# Side-chain substitutions in a nanobody directed at a 3H domain

The site on this 3H domain-containing protein, from the Terrabacteria group, posed a mixed chemical problem. Its strands, helices and loops set hydrophobic side chains among charged ones, so a binder had to cover nonpolar surface while accommodating nearby charges and backbone groups.

Target sequence: MHRSTVAVRHGTDNETIADELNLIVDLGATVLDVTVEHPLYGELTAKLQVSSRAEVAQFVHKMQELQAEPLSVLTDGYHLHTIEAPTNEVMGAVRDALRQAGYLAE

Starting nanobody (VHH) sequence: QVQLQESGGGSVQAGGSLKLSCAASGRTSSIVGVGWFRQAPGQDREFVATILWLDITGYADSVKGRFTISRDNAKNTGYLQMNSLKPEDTAVYYCAAIRFSRGNGGLEPAYWGQGTQVTVSS

Modelled complex:
């Protein structure tokens, strides 16, 4: 398994969050977490551990039920993911898909 | 209005463990979590750890891997498990209720406990 951190930026609406996560999991990768940098608290991290569309949907549904803001609202949509993939080819495909969707923060 | 009461402080030898508790009473919809801060004599109060909505966590670099923050929503209580304690961890530890508001990164300590002393001897 290969792990890498990617920086992304996109809107904080639930549809866009689901679209980003689904791009990653559809390619066979797992999103382990979301991290933002906070000026007082440093790195704020939410564990995700999503590897399928079903798990992404469960996560988004939980946010909606709790009326919770996504962590990236604190940073105008900028956040980091730790991604786990079975091969470097899958990791590269994930970065390419995020770039093509306009989500990759370069 | 939120009122906070810390407990669990005390003296331990280096390498030991303590578990702090922060019991909250009162309610406001803008409180999204709890944080722990500490202050040693002659020093500014510094951030230690926080737990926010959806169990989002943050830790100061100096405590990562040694401290674990958690909470029990049914008891309105936050916890700080402190392992592998060092003399440098000696301080008064304060819990704070964290409010989500615009400005200053959107998260601020709004209500504070009175503090509990932690002393770590070599």
């Amino acid at each position: 398994m290969h792990r890498s951190t990617v920086a992304v930026r996109h809107g904080t609406d639930n549809e866009t969050i689901a679209d980003e996560l689904n791009l990653i999991v559809d390619l066979g990768a797992t999103v382990l977490d979301v991290t933002v940098e906070h000026p007082l608290y440093g790195e704020l991290t939410a564990k995700l551990q999503v590897s399928s569309r079903a798990e992404v949907a469960q996560f988004v549904h939980k946010m909606q039920e709790l009326q919770a803001e996504p962590l990236s609202v604190l940073t105008d949509g900028y956040h980091l993911h730790t991604i786990e993939a079975p091969t470097n080819e899958v990791m590269g495909a994930v970065r390419d898909a995020l770039r093509q969707a306009g989500y990759l923060a370069e | 209005q939120v009122q906070l009461q810390e407990s669990g402080g005390g003296s331990v030898q280096a390498g030991g463990s303590l578990k702090l508790s922060c019991a909250a009473s009162g309610r406001t919809s803008s409180i999204v979590g709890v944080g722990w801060f500490r202050q040693a004599p002659g020093q500014d109060r510094e951030f230690v750890a926080t737990i926010l909505w959806l169990d989002i966590t943050g830790y100061a670099d100096s405590v990562k891997g040694r401290f674990t923050i958690s909470r029990d929503n049914a008891k309105n209580t936050g916890y700080l498990q402190m392992n592998s304690l060092k003399p440098e961890d000696t301080a008064v530890y304060y819990c704070a209720a964290i409010r989500f508001s615009r400005g200053n990164g959107g998260l601020e300590p709004a209500y504070w406990g009175q503090g509990t002393q932690v002393t770590v001897s070599s």

All structures and changes in binding came from computation, not experiment. Residues were numbered sequentially along each chain, without an antibody numbering scheme. Every substitution was made in the binder and compared with the best design so far, initially the starting sequence.

## 1. Ile98Trp and Leu107Val

In CDR3, Ile98 grazed target Tyr41, while Leu107 packed against target His38, Tyr41 and Leu74. Upon Ile98Trp and Leu107Val, the complex was predicted to form far less readily. No reliable pose emerged. Added bulk at 98 or lost reach at 107 could have been responsible, and both were discarded.

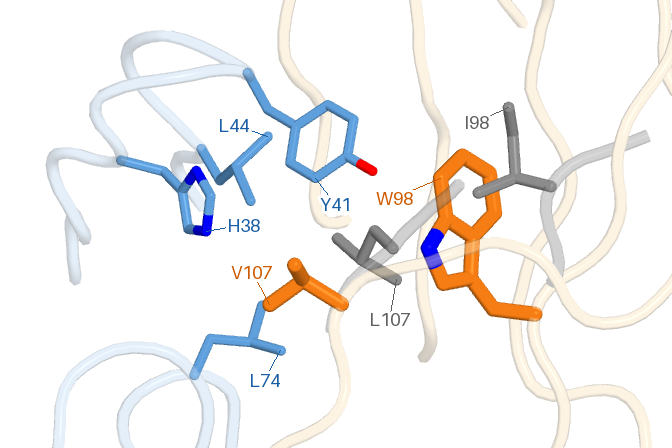
Ile98Trp and Leu107Val near target His38, Tyr41, Leu44 and Leu74, with old side chains gray, new ones orange and target residues blue. Here and below, any dashes link polar atoms that lie close in one sampled model; a bond that most other predictions lack is treated as absent in the text.

## 2. Leu107Ile

Leu107Ile replaced the same leucine, lying against target His38, Tyr41 and Leu74, with its isomer. With this substitution, engagement was expected to be impaired. The complex could not be modelled confidently. Branching closer to the backbone, as in valine, may have suited this surface poorly.

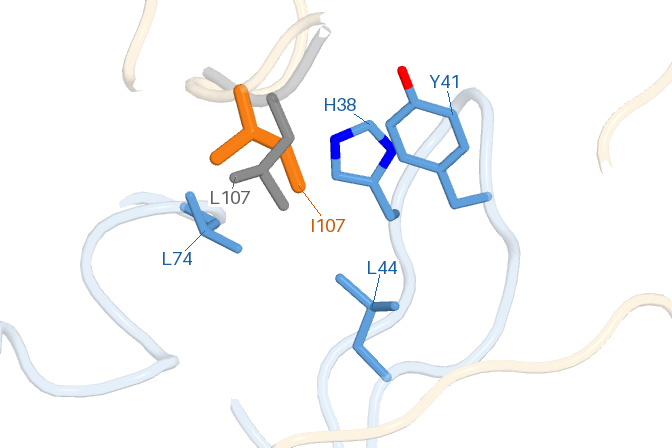
Leu107Ile near target His38, Tyr41, Leu44 and Leu74.

## 3. Gly58Ser

Gly58 in CDR2 lightly touched target Glu43 and Leu44. Gly58Ser was judged a large setback for predicted binding. No dependable pose was found, but glycine may have allowed a close approach or backbone shape that serine could not.

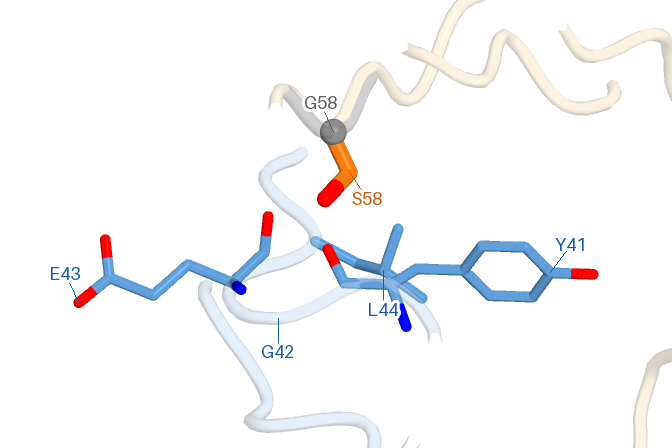
Gly58Ser laid onto the earlier design's pose, beside target Tyr41, Gly42, Glu43 and Leu44.

## 4. Ile98Val

Ile98Val removed one carbon from the CDR3 residue that skimmed target Tyr41. In its presence, modelled binding appeared diminished. The binder's placement became uncertain. So marginal a contact hardly explained the loss, and isoleucine may instead have supported the loop.

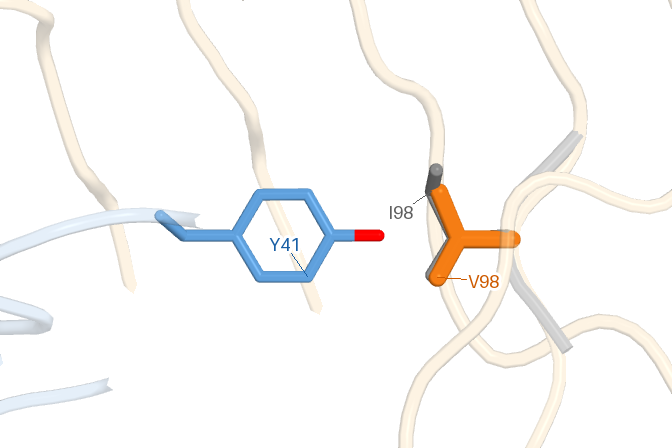
Ile98Val near target Tyr41.

## 5. Gly106Lys

Gly106Lys added a long, charged side chain where CDR3 just brushed target Leu74. The predicted binding outlook was neutral. Lysine made no persistent target contact and probably faced solvent; it was not retained.

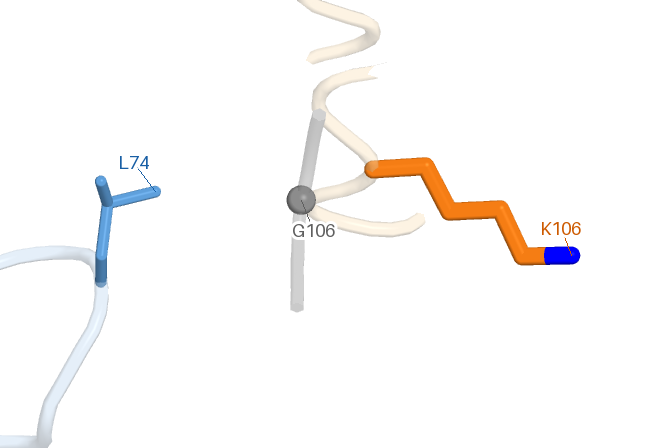
Gly106Lys near target Leu74.

## 6. Trp53His

Trp53 in CDR2 packed against target Glu69 and hydrogen-bonded to its backbone. The net result of Trp53His was essentially unchanged predicted binding. Histidine rested on target Ala68 instead, and binder Leu52 lost contact with target Leu44. The original contacts seemed replaceable, but the starting sequence remained the best design so far.

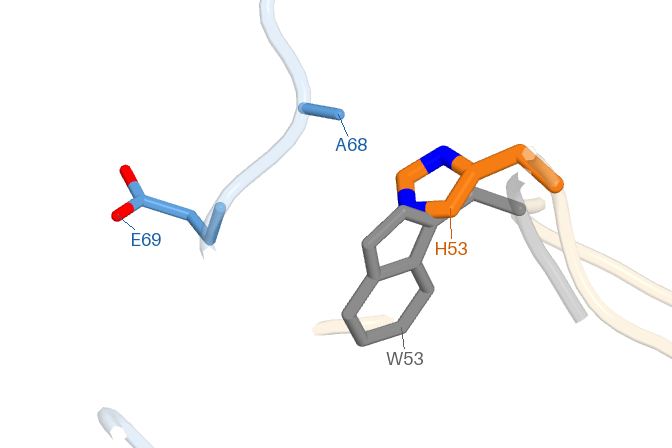
Trp53His near target Ala68 and Glu69.

## 7. Thr57Tyr and Phe100Trp

Thr57 in CDR2 formed a backbone-to-backbone hydrogen bond with target Thr45, and Phe100 in CDR3 packed against target Glu69 and Leu74. Upon Thr57Tyr and Phe100Trp, the complex was predicted to form more readily.

Tyr57 kept the bond and added packing on target Thr45 and Lys47, while Trp100 extended to target Val73. Binder Pro109 gained target Leu40, and binder Leu107 lost target His38. The larger rings plausibly covered more nonpolar surface, although their contributions were not separated here. Both were carried forward.

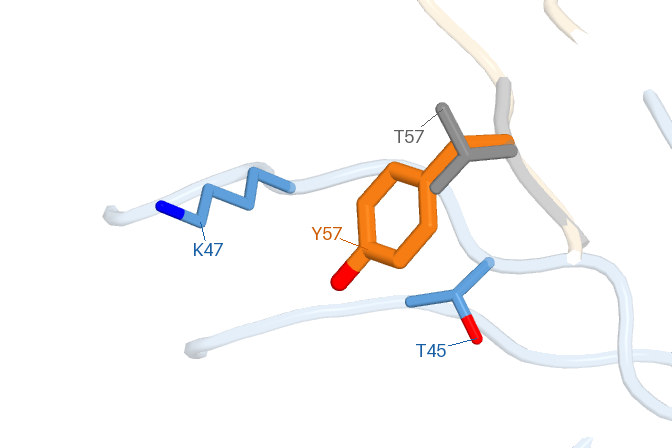
Thr57Tyr near target Thr45 and Lys47.

## 8. Arg102Thr and Pro109Gly

In CDR3, Arg102 formed a salt bridge with target Glu69, and Pro109 lay on target Leu40. With Arg102Thr and Pro109Gly, engagement was expected to weaken. Thr102 had no stable contact and Gly109 only grazed target Tyr41, which binder Phe37 now packed against. Lost charge pairing, lost packing or a looser loop could each have contributed.

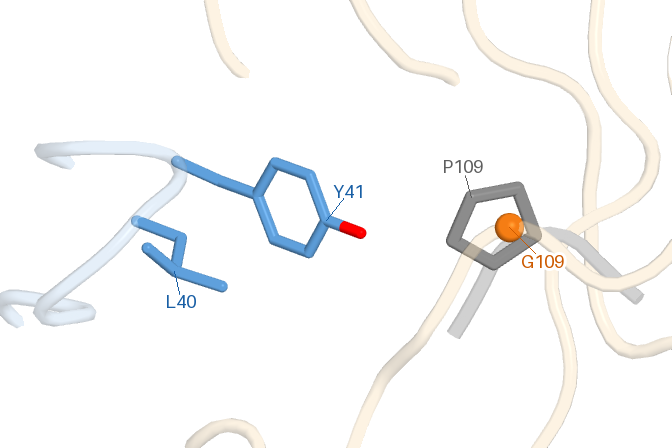
Pro109Gly near target Leu40 and Tyr41.

## 9. Ile98Trp

Ile98Trp alone enlarged the residue at the fringe of target Tyr41. It counted as a severe loss for predicted binding. Again no trustworthy pose emerged. Since valine had also fared poorly, this position seemed to require a closely matched size.

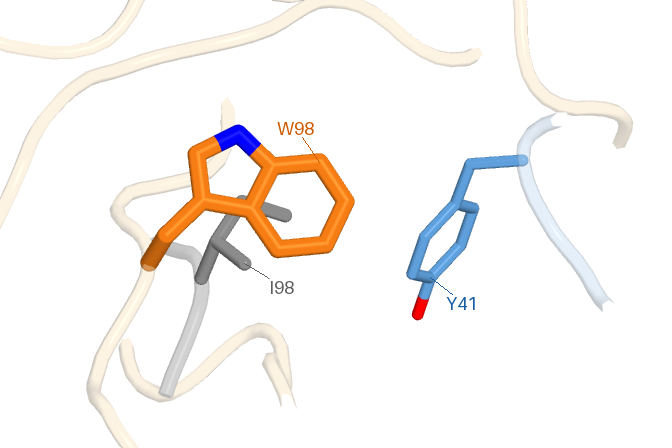
Ile98Trp near target Tyr41.

## 10. Tyr57Thr and Trp100Pro

Tyr57 bonded to the backbone of target Thr45 and packed on Thr45 and Lys47; Trp100 covered target Glu69, Val73 and Leu74. In the presence of Tyr57Thr and Trp100Pro, computed binding appeared reduced. Thr57 kept only the backbone bond, and Pro100 made no lasting contact. Losing aromatic packing was the likely cause, though neither position could be singled out.

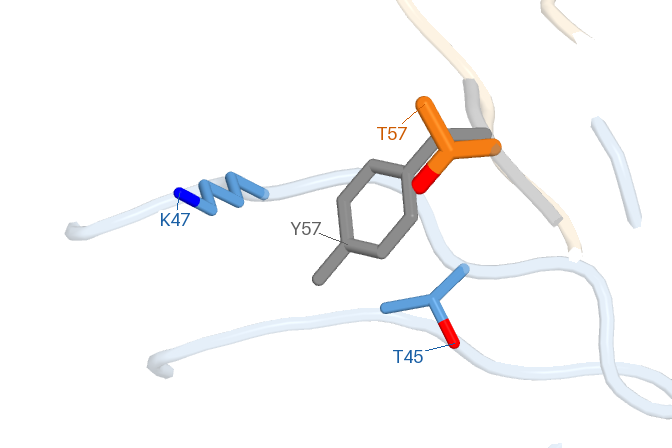
Tyr57Thr near target Thr45 and Lys47.

## 11. Ile56Trp

Ile56 in CDR2 packed against target Leu44, Ala46 and Leu71. The predicted binding outlook for Ile56Trp was strongly positive.

Tryptophan kept those contacts and added target Val34, Thr35, Val36 and Thr45. Binder Trp100 gained a hydrogen bond to target Glu69 and binder Leu107 reached target Leu71, while Pro109 left target Leu40. A longer side chain probably filled this hydrophobic patch between strands and helix better than isoleucine. This became the best design so far.

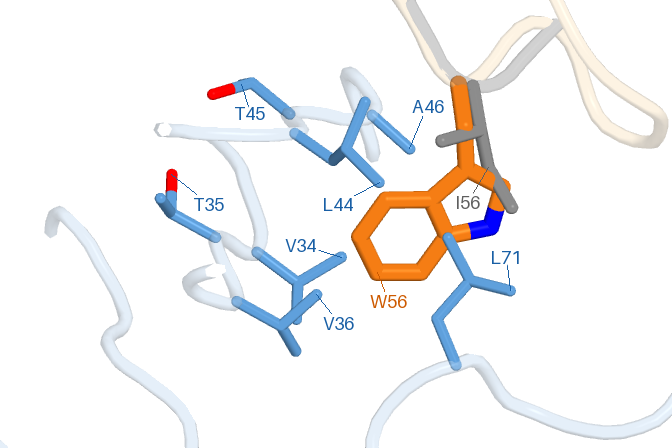
Ile56Trp among target Val34, Thr35, Val36, Leu44, Thr45, Ala46 and Leu71.

## 12. Leu52Met

Leu52 in CDR2 rested on target Leu44. On balance, Leu52Met left predicted binding about the same. Methionine shifted to target Tyr41. Binder Trp100 and Pro109 regained target Val73 and Leu40, respectively, but binder Gly105 lost its hydrogen bond to target His38. These changes may have offset one another, and leucine was kept.

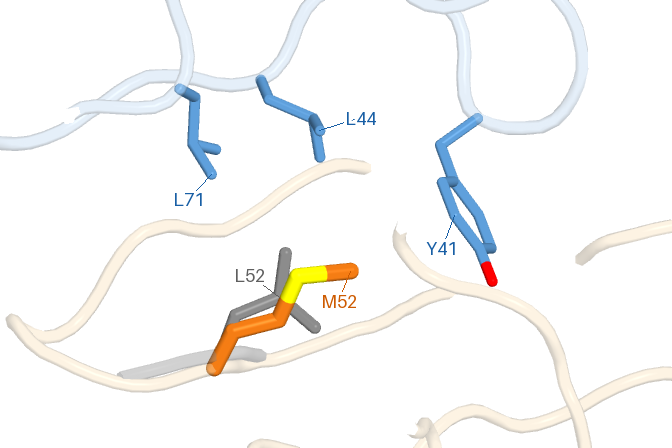
Leu52Met near target Tyr41, Leu44 and Leu71.

## 13. Leu52Trp

Leu52Trp put a bulky ring at the same contact with target Leu44. Upon this substitution, the modelled complex formed much less readily. No credible pose was obtained. A space that accepted leucine or flexible methionine was probably too tight for tryptophan.

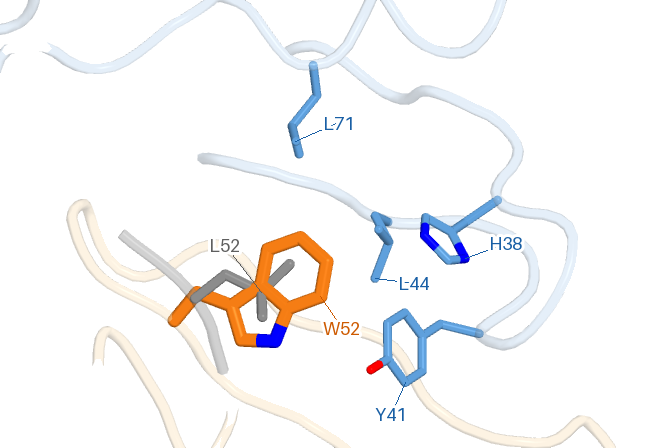
Leu52Trp near target His38, Tyr41, Leu44 and Leu71.

## 14. Trp56Met

Trp56 spanned target Val34 to Val36, Leu44 to Ala46, and Leu71. With Trp56Met, engagement was expected to be preserved. Methionine gave up target Val34 to Val36 but held the rest. Good filling around target Leu44 to Ala46 and Leu71 therefore seemed more important than aromaticity. Tryptophan stayed in place.

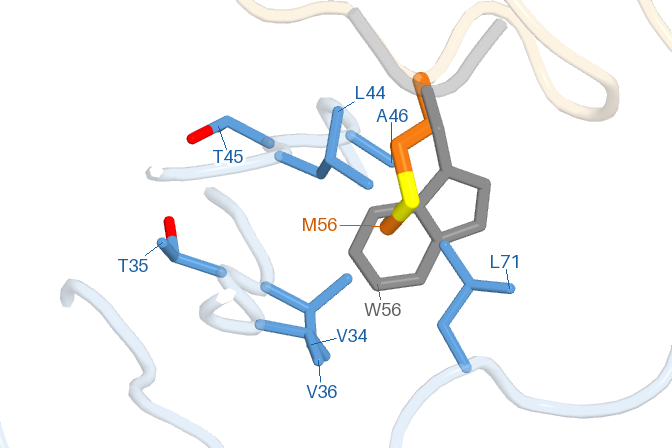
Trp56Met among target Val34, Thr35, Val36, Leu44, Thr45, Ala46 and Leu71.

## 15. Gly105Pro

Gly105 in CDR3 hydrogen-bonded through its backbone to target His38. Gly105Pro was judged a gain for predicted binding.

Proline lost that bond and only brushed target Leu74. Binder Trp100 and Pro109 recovered target Val73 and Leu40, whereas binder Leu52 and Leu107 lost packing on target Leu44 and Tyr41, respectively. The contacts did not clearly explain the gain; proline may have stiffened the loop in a favorable shape. It was carried forward.

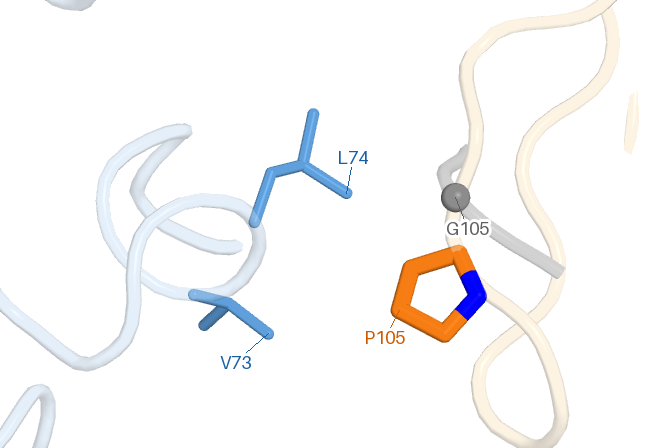
Gly105Pro near target Val73 and Leu74.

## 16. Thr50Asn and Trp100Leu

Thr50 in CDR2 packed on target Tyr41, and Trp100 on target Glu69, Leu71, Val73 and Leu74. In the presence of Thr50Asn and Trp100Leu, predicted binding appeared greatly diminished.

Asn50 still met target Tyr41, but Leu100 merely grazed target Leu74. Binder Trp53 gained target Leu71, and Pro109 lost target Leu40. Uncovering the target helix was a plausible cause, although the more polar Asn50 may also have contributed.

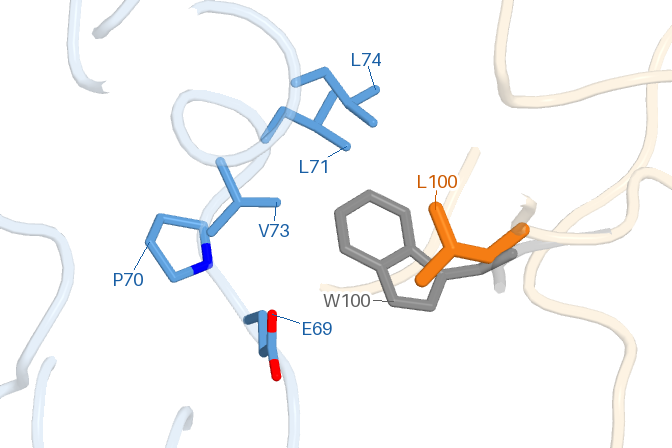
Trp100Leu near target Glu69, Pro70, Leu71, Val73 and Leu74.

## 17. Tyr57Thr

Tyr57Thr alone removed the ring lying on target Thr45, beside the backbone hydrogen bond. The predicted binding outlook was negative. Threonine kept that bond and added another to the same target backbone. Tyrosine's packing thus seemed worth more than the extra polar contact.

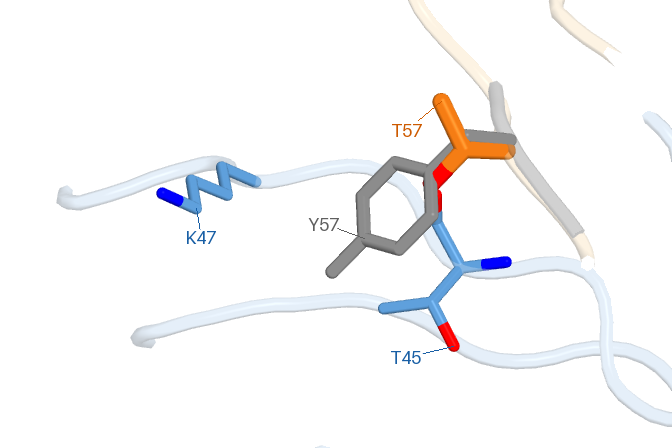
Tyr57Thr near target Thr45 and Lys47.

## 18. Leu54Tyr

Leu54 in CDR2 packed against target Lys62, Met63 and Ala68. The net effect of Leu54Tyr was poorer predicted binding. Tyrosine reached target Phe59 and Leu66 but left Ala68. Binder Trp56 lost target Thr35, and Trp100 lost target Leu71 and Val73, suggesting that the larger ring displaced other anchors.

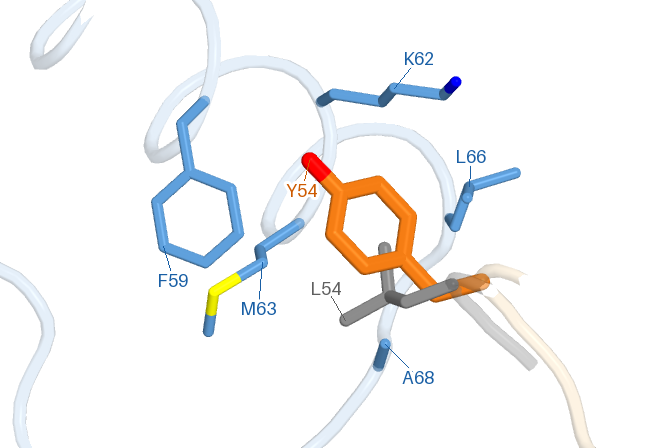
Leu54Tyr near target Phe59, Lys62, Met63, Leu66 and Ala68.

## 19. Asp55Thr

Asp55 in CDR2 lightly touched target Thr45 and Ala46. Upon Asp55Thr, the complex was predicted to form less readily.

Threonine added only glancing contacts with target Lys47, Leu66 and Ala68. Binder Trp53 gained target Leu71 and a hydrogen bond to the target Gln67 backbone, but binder Leu54 lost target Lys62, Met63 and Ala68. Aspartate may have shaped the turn that positioned Leu54.

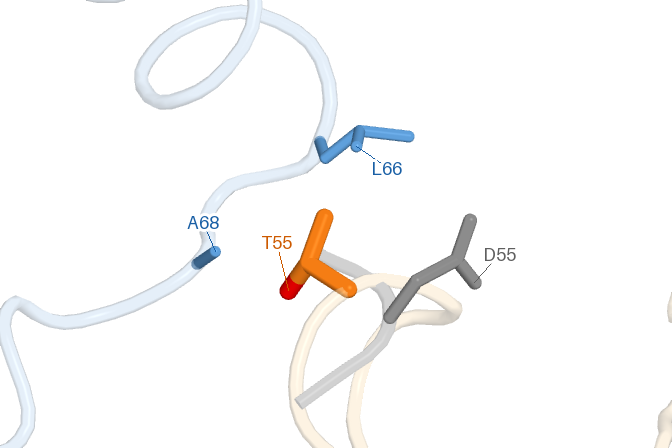
Asp55Thr near target Leu66 and Ala68.

## The best design and the target's preferences

Design 15 was best overall, carrying Ile56Trp, Thr57Tyr, Phe100Trp and Gly105Pro. Its interface was modelled confidently, and it was predicted to bind far better than the starting nanobody.

Final sequence: QVQLQESGGGSVQAGGSLKLSCAASGRTSSIVGVGWFRQAPGQDREFVATILWLDWYGYADSVKGRFTISRDNAKNTGYLQMNSLKPEDTAVYYCAAIRWSRGNPGLEPAYWGQGTQVTVSS

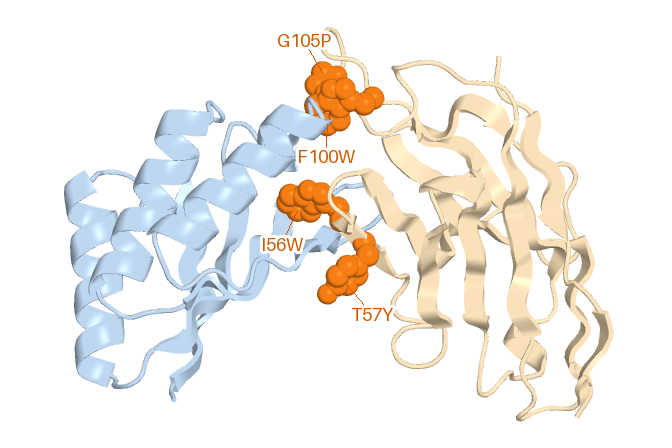
The whole final complex, with the target pale blue, the binder pale orange and side chains differing from the start as orange spheres.

In CDR2, the predictions favored a long hydrophobic side chain, tryptophan or methionine, at binder position 56 over target Leu44 to Ala46 and Leu71. They favored tyrosine at 57, paired with the target Thr45 backbone, and leucine at 54 against target Lys62, Met63 and Ala68.

In CDR3, they favored proline at 105 and leucine at 107, against target His38, Leu71 and Leu74. Trp100 over target Glu69, Leu71, Val73 and Leu74, Arg102 paired with target Glu69, and Pro109 on target Leu40 also appeared worth keeping, though each was changed only alongside another substitution.

The predictions disfavored tryptophan at binder position 52, tyrosine at 54, β-branching at 107, and the tested replacements of Asp55, Gly58 and Ile98, despite those residues' slight target contacts. Added bulk was favored where it covered nonpolar target surface without dislodging the other anchors.